Q: The target is a two-component system response regulator from Lewinellaceae: MYTNQILLAEDDTTDAEFFRRALSRLDSPPELVWCKNGVEALEGLATYSETASLPRLAILDIKMPGMSGLEVLEKLKSDARTKDMPVIIMSSSDEPQDIARAYDYGANGYLVKPSRFQDLRELVGSINYFWIKTNRLRPASS

The starting minibinder is: MSELEKLARAAAELFKKAGIHVEYRDGEVHVEFDPKLSDARKEQARKILASSPHGRELLKLLA

In silico complex, binder last:
């Protein structure tokens, strides 16, 4: 079962607030669940999956202290309880090797962070349209 | 704006780094892989598209 939530794993408070503001501009936006690091994200998602409830989308920054977003992605996609949940990478990195590793680990998308708020608003609108409003997710249990 | 055009615009933005090129022209949605993608990457891209209802619509349009 999926809640109307986006989980964002992002250690930079400014970037997280930037995303939150862009999301708040949508009509009837999903709830944002903000995790400051990869460990917090995994622990939160582990709790959700045990209670048969997952966010509709997880968005991970790559560069976080401790556990990177790529490590979180790999763990989520290797776990039967979370592997069907869409996970996208949103990062300042445009390096081909980061993009390739993300997709090797099963990322559902890789987005380079926009620097301008209006560009982020457009990107968040596309994310909401594609994954939140019309995406039919595989049930967490059947 | 039609639902096909909305789909094409969102997908073009969301999947350009996956090597999936989507455009809307002449009232139709066109989907193709970056010609430089390996077969393994193309198969991975198909799995990405197959994982969502909108992605499955795009998958039907691949040559």

A: All structures and binding effects here are computed, not measured.

Q: The binder's His54 rests against the target's Tyr129 and Phe130. Is arginine in its place a predicted downgrade?

A: No, essentially a lateral move. Arginine keeps both contacts and adds a hydrogen bond to Tyr129, to no clear benefit. The starting design remains the baseline.

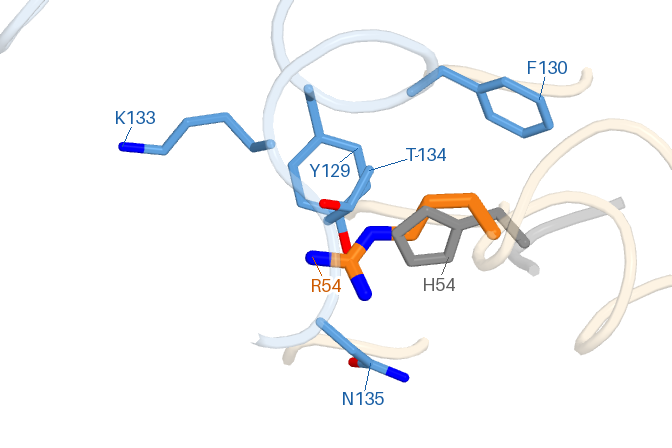
Arginine at 54 near Tyr129 and Phe130, with the old side chain gray, the new orange and target residues blue. Each close-up shows one of several predicted models, with close polar atoms joined by dashes; the description keeps to bonds found in a majority of the models.

Q: Leu7 touches the target's Phe130, Phe15 touches Phe130 and Trp131, and Gln44 hydrogen-bonds to Tyr103's backbone. Would lysine, isoleucine and alanine in their respective places be a gain or a loss?

A: A large predicted loss, with no reliable binding arrangement. Weaker packing against the target's aromatic rings may contribute, but the mutations cannot be separated.

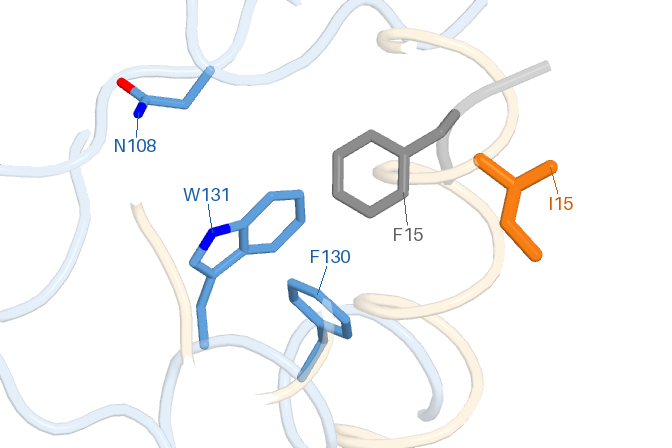
Isoleucine at 15, overlaid on the baseline pose, near Phe130 and Trp131.

Q: Leu58, in the third helix, meets the target's Phe130. Is methionine in its place worth it?

A: Probably not; predicted binding falls sharply and the pose becomes uncertain. Both are hydrophobic, so leucine's branched, less flexible shape may matter.

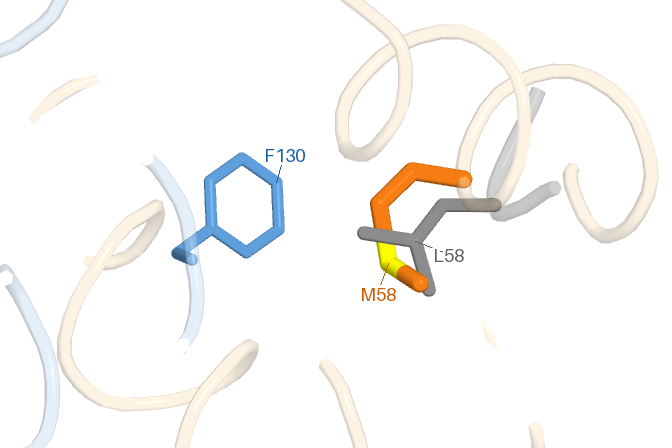
Methionine at 58, overlaid on the baseline pose, near Phe130.

Q: Leu14 nestles among the target's Leu111, Ser126, Ile127, Phe130 and Trp131, Lys17 forms a salt bridge with Asp94, and Gly55 grazes Phe130. Do phenylalanine, valine and leucine in their respective places sacrifice binding strength?

A: Yes, much of the predicted strength. No dependable pose emerges. Crowding at 14 or 55 could be responsible, as could removing the charge at 17.

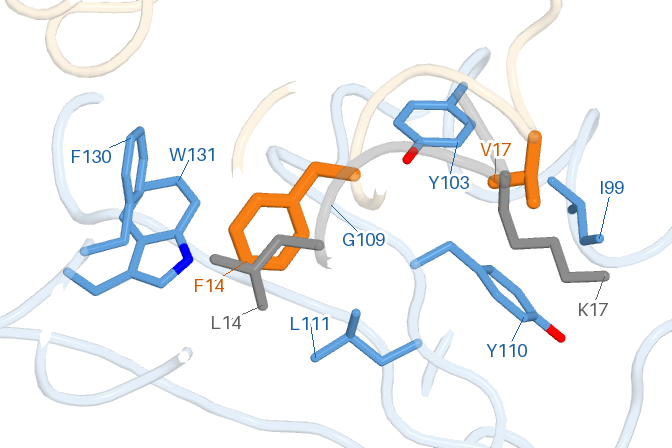
Phenylalanine at 14 and valine at 17 near Ile99, Tyr110, Leu111 and Trp131.

Q: Arg41, in the second helix, touches the target's Ala100 and pairs with Asp104. Is glutamate in its place a downgrade?

A: Yes, a severe predicted downgrade, leaving the binder's placement unresolved. Reversing the charge presumably turns a salt bridge into repulsion.

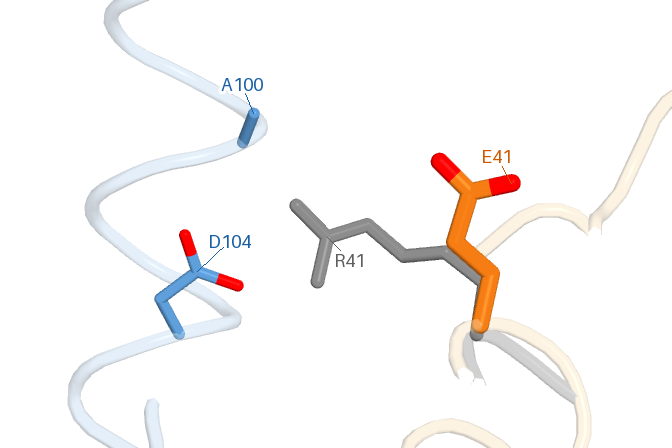
Glutamate at 41, overlaid on the baseline pose, near Ala100 and Asp104.

Q: Besides Arg41, that helix presents Gln44 to the target's Tyr103, and Ile48 to Tyr103 and Asn108. Would tyrosine at 41, arginine at 44 and leucine at 48 be a gain or a loss?

A: A heavy predicted loss, without a trustworthy pose. Tyrosine cannot supply the salt bridge, though the other mutations may also hurt.

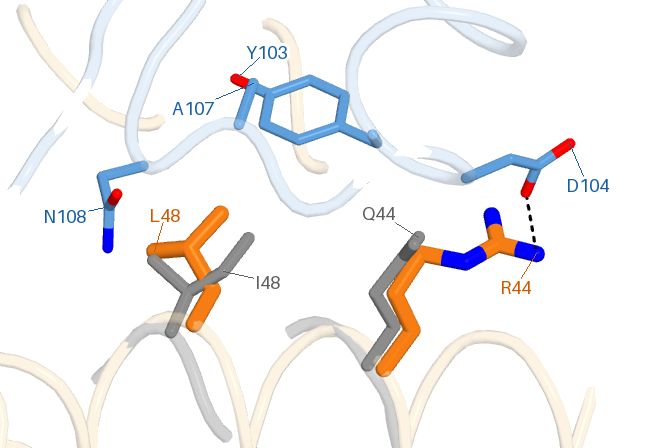
Arginine at 44 and leucine at 48 near Tyr103 and Asn108.

Q: Ala10 touches the target's Ser126, Glu13 hydrogen-bonds to it and touches Leu123, and Gly55 skims Phe130. Are histidine, lysine and tryptophan in their respective places worth it?

A: Probably not; expected binding plunges, and the complex is poorly defined. Two small residues become bulky, suggesting crowding without identifying a culprit.

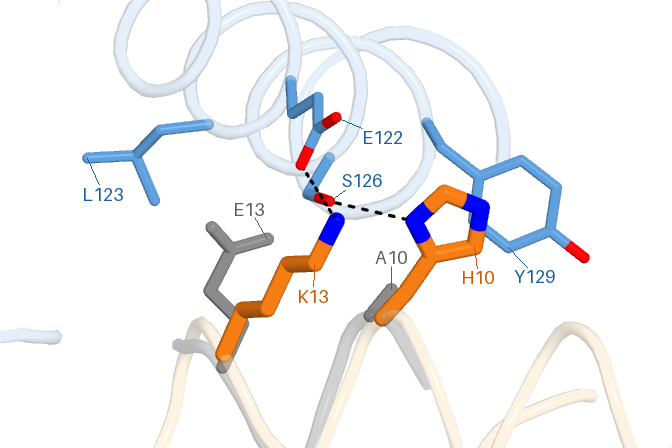
Histidine at 10 and lysine at 13 near Leu123 and Ser126.

Q: Does tryptophan in place of Phe15, which lies against the target's Phe130 and Trp131, sacrifice strength?

A: Yes, predicted strength drops steeply, with no convincing pose. The larger ring system may not fit.

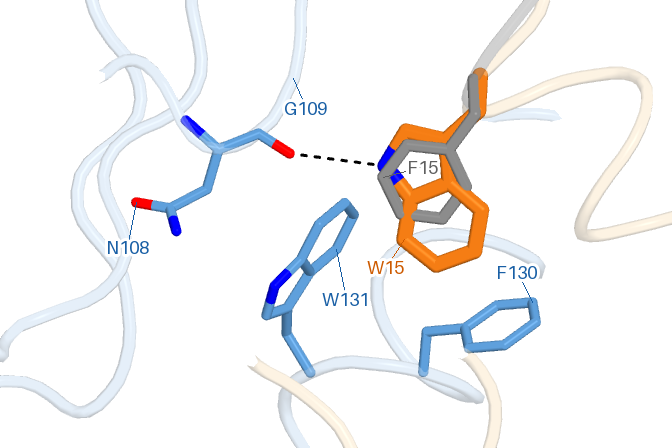
Tryptophan at 15 near Phe130 and Trp131.

Q: Is phenylalanine in place of Gly55, which just brushes the target's Phe130, a downgrade?

A: Yes, a major predicted one, and the binding mode is unclear. Every mutant enlarging this glycine has fared badly, suggesting little room for a side chain.

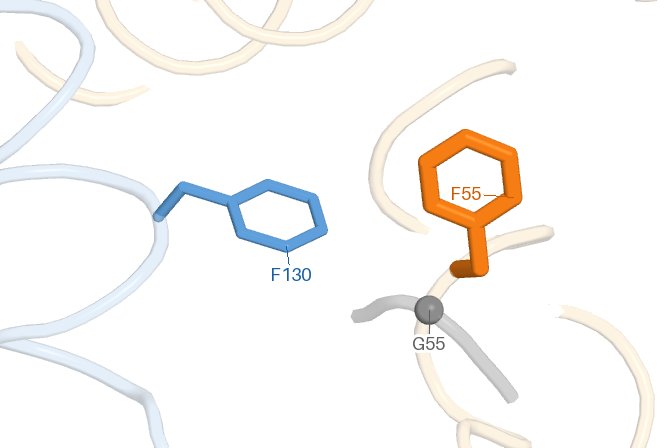
Phenylalanine at 55, overlaid on the baseline pose, near Phe130.

Q: Glu13, in the first helix, touches the target's Leu123 and hydrogen-bonds to Ser126. Would proline in its place be a gain or a loss?

A: A large predicted gain, making this the baseline. Proline only grazes the target's Leu111, Leu123 and Ser126. The binder's Ala10 now reaches Tyr129 and Ala11 reaches Phe130, while Leu14 loses Ile127. Proline usually disrupts helices, but shedding a charge beside hydrophobic residues, or shifting the helix, may help here.

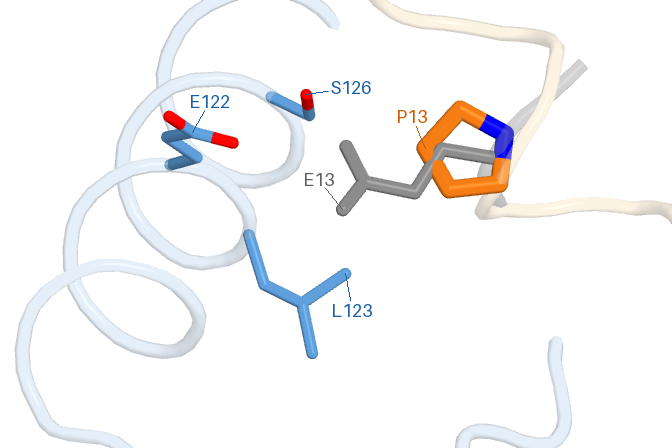
Proline at 13 near Glu122, Leu123 and Ser126.

Q: Lys6 contacts the target's Tyr129, Ala11 contacts Phe130, and His54 contacts both. Are arginine, glycine and arginine in their respective places worth it?

A: Probably not; predicted binding falls far, and no pose is credible. Arginine at 54 was neutral earlier, so suspicion falls on the others, perhaps glycine loosening the helix.

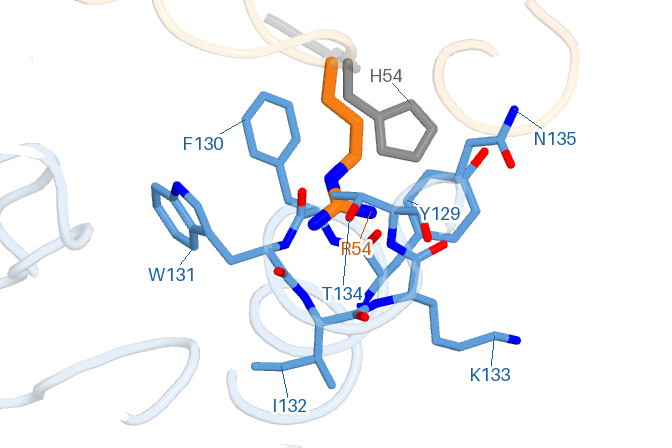
Arginine at 54, overlaid on the baseline pose, near Tyr129 and Phe130.

Q: Arg9 skims the target's Ser126, Leu14 fills the hollow by Leu111 and Trp131, and Ala18 touches Tyr103. Do lysine, isoleucine and serine in their respective places sacrifice strength?

A: Yes, a great deal, as modelled. Lysine still skims Ser126 and serine hydrogen-bonds to Tyr103, but isoleucine misses Leu111, and the binder's Phe15 loses Trp131. Poorer hydrophobic packing may outweigh the new bond.

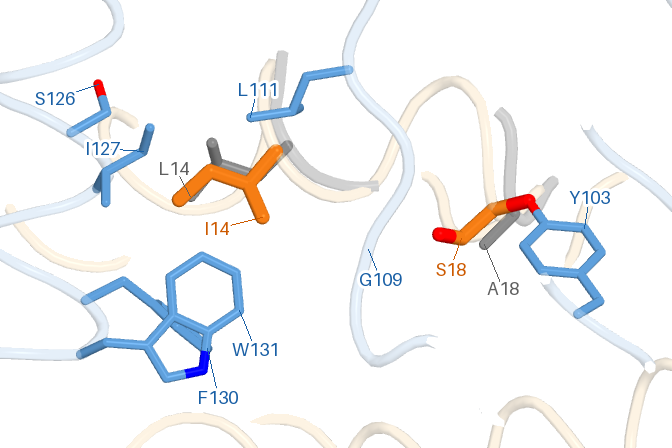
Isoleucine at 14 and serine at 18 near Tyr103, Leu111 and Trp131.

Q: Ala10 touches the target's Ser126 and Tyr129, Arg41 pairs with Asp104, and His54 meets Tyr129 and Phe130. Are histidine, isoleucine and phenylalanine in their respective places a downgrade?

A: Yes, a steep predicted downgrade, with the pose in doubt. Removing the salt bridge is one possible cause among several.

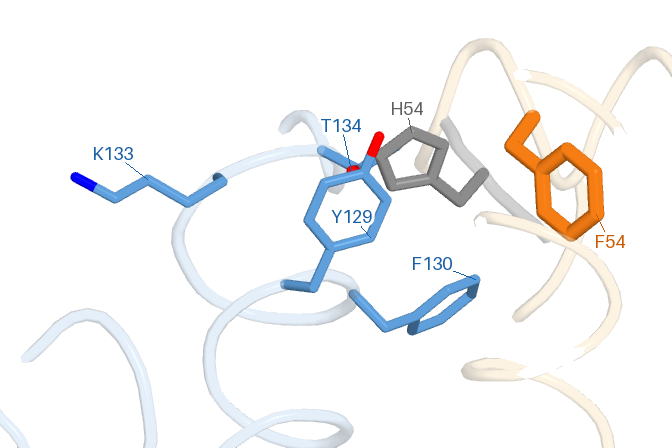
Phenylalanine at 54 near Tyr129 and Phe130.

Q: Would histidine in place of Leu14, which contacts the target's Leu111, Ser126, Phe130 and Trp131, be a gain or a loss?

A: A large predicted loss. Histidine touches Leu111 and Ile127 and hydrogen-bonds to Ser126 and Trp131. However, the binder's Phe15 loses Trp131, Leu58 loses Phe130, and Lys17 loses its salt bridge to Asp94. A polar ring seems a poor match for this greasy pocket.

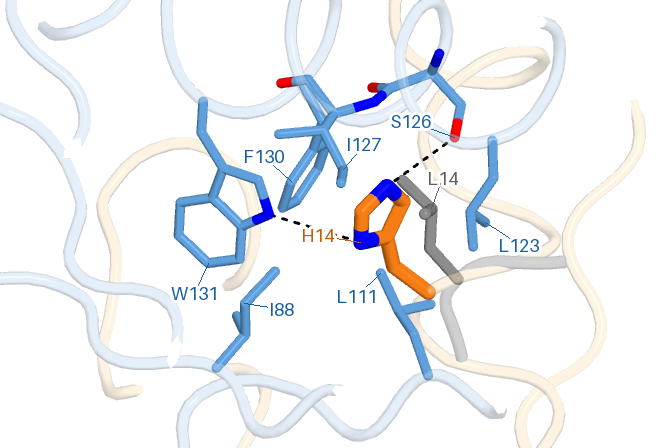
Histidine at 14 near Leu111, Ser126, Ile127 and Trp131.

Q: Pro13 grazes the target's Leu111, Leu123 and Ser126, Ile20 sits in a strand without lasting target contact, and His54 meets Tyr129 and Phe130. Are leucine, valine and arginine in their respective places worth it?

A: Probably, yes. A gain is predicted, and all three enter the baseline. Leucine touches the target's Glu122, valine makes no lasting contact, and arginine adds hydrogen bonds to Tyr129's side chain and backbone. The binder's Leu14 regains Ile127, while Ala10 loses Tyr129 and Ala11 loses Phe130. Leucine may suit the helix better while keeping 13 uncharged, but no single mutation can take the credit.

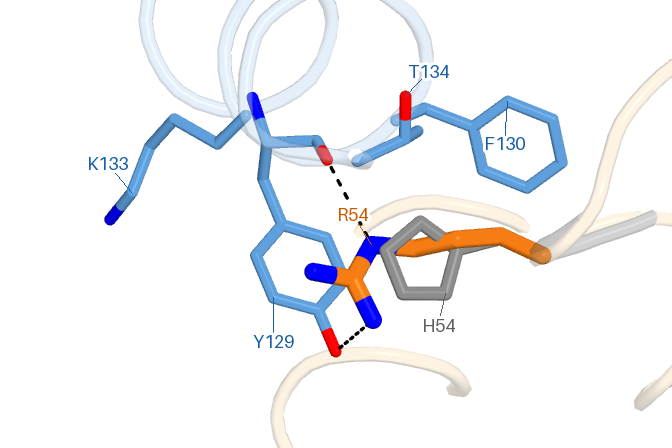
Arginine at 54 near Tyr129, Phe130 and Thr134.

Q: Arg41 now hydrogen-bonds to the backbone of the target's Ala100 besides pairing with Asp104. Does tyrosine in its place sacrifice strength?

A: Yes, predicted strength falls sharply. Tyrosine merely brushes Ala100, and the binder's Gln44 loses its hydrogen bond to Tyr103, although Ala10 regains Tyr129. As with the other replacements at 41, the missing positive charge probably matters.

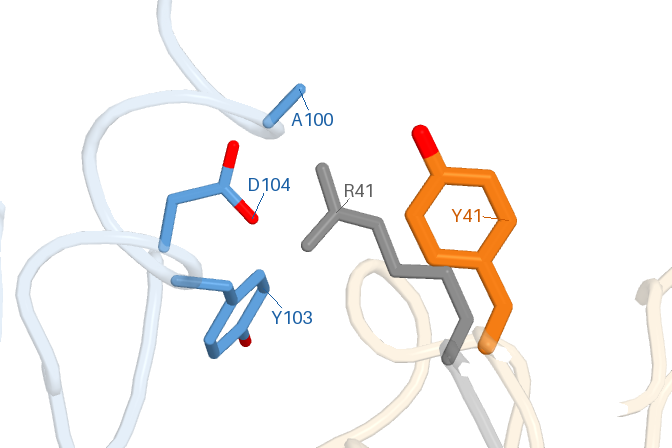
Tyrosine at 41 near Ala100, Tyr103 and Asp104.

Q: Is threonine in place of Ala18, which rests against the target's Tyr103, a downgrade?

A: Yes, a large predicted downgrade, even though threonine hydrogen-bonds to Tyr103 and the binder's Ala10 picks up Tyr129. The contacts don't explain it; threonine, like serine, may suit a snug helical position less well than alanine.

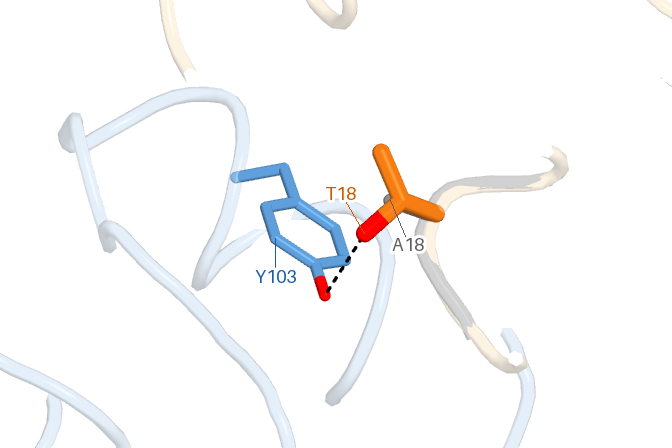
Threonine at 18 beside Tyr103.

Q: Leu14 fills the target's pocket, Arg41 pairs with Asp104, and Leu58 touches Phe130. Would alanine, valine and isoleucine in their respective places be a gain or a loss?

A: A severe predicted loss, with no settled pose. All three positions have already looked sensitive, so any could be responsible.

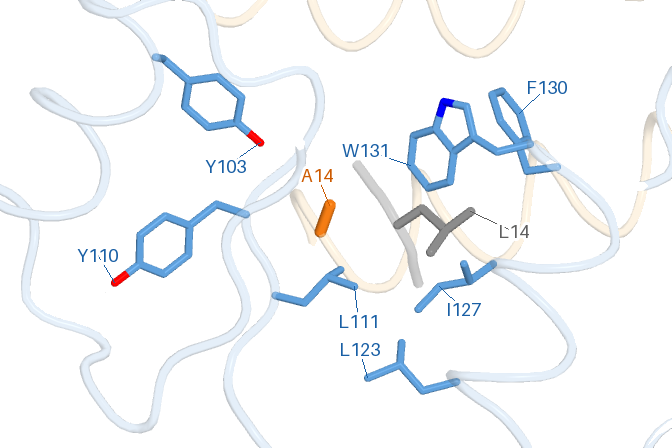
Alanine at 14, overlaid on the baseline pose, near Leu111, Ile127 and Trp131.

Q: Is alanine alone worth it in place of Leu14, which contacts the target's Leu111, Ser126, Ile127, Phe130 and Trp131?

A: Probably not; predicted binding drops greatly. Alanine keeps only Phe130 and Trp131, probably leaving the pocket underfilled. The binder's Ala10 and Ala11 reach Phe130 without making up the difference.

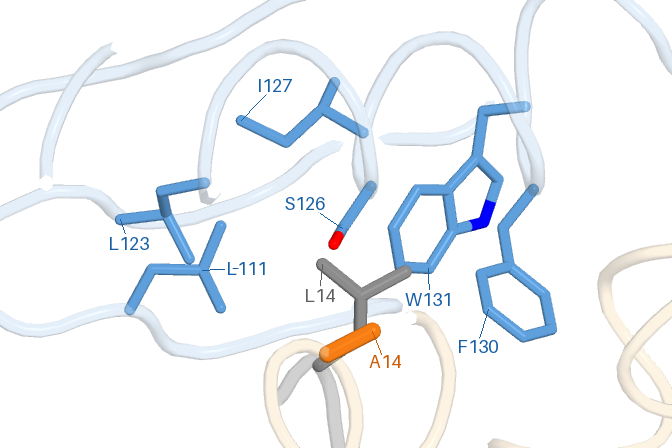
Alanine at 14 near Leu111, Ile127, Phe130 and Trp131.

Q: Which design is best overall?

A: The one carrying Leu13, Val20 and Arg54, predicted to bind far better than the start: MSELEKLARAAALLFKKAGVHVEYRDGEVHVEFDPKLSDARKEQARKILASSPRGRELLKLLA

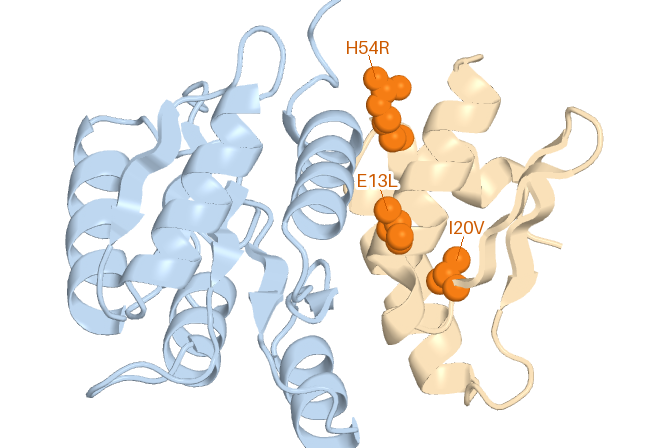
The final complex, with the target pale blue, the binder pale orange and changed side chains as orange spheres.

Q: What does this target want from a binder?

A: The predictions favor closely fitted hydrophobic side chains around the target's Phe130 and Trp131: leucine at binder position 14, phenylalanine at 15 and leucine at 58. They also favor arginine at 41 facing the target's Asp104, alanine at 18, glycine at 55 and an uncharged residue at 13. Position 54 accepts histidine or arginine. The binder's Leu7, Lys17, Gln44 and Ile48 also line the modelled interface, though none was changed alone.

They argue against making position 14 smaller or polar, adding bulk at 15 or 55, and removing the positive charge at 41. An extra hydrogen bond is not enough by itself to improve predicted binding.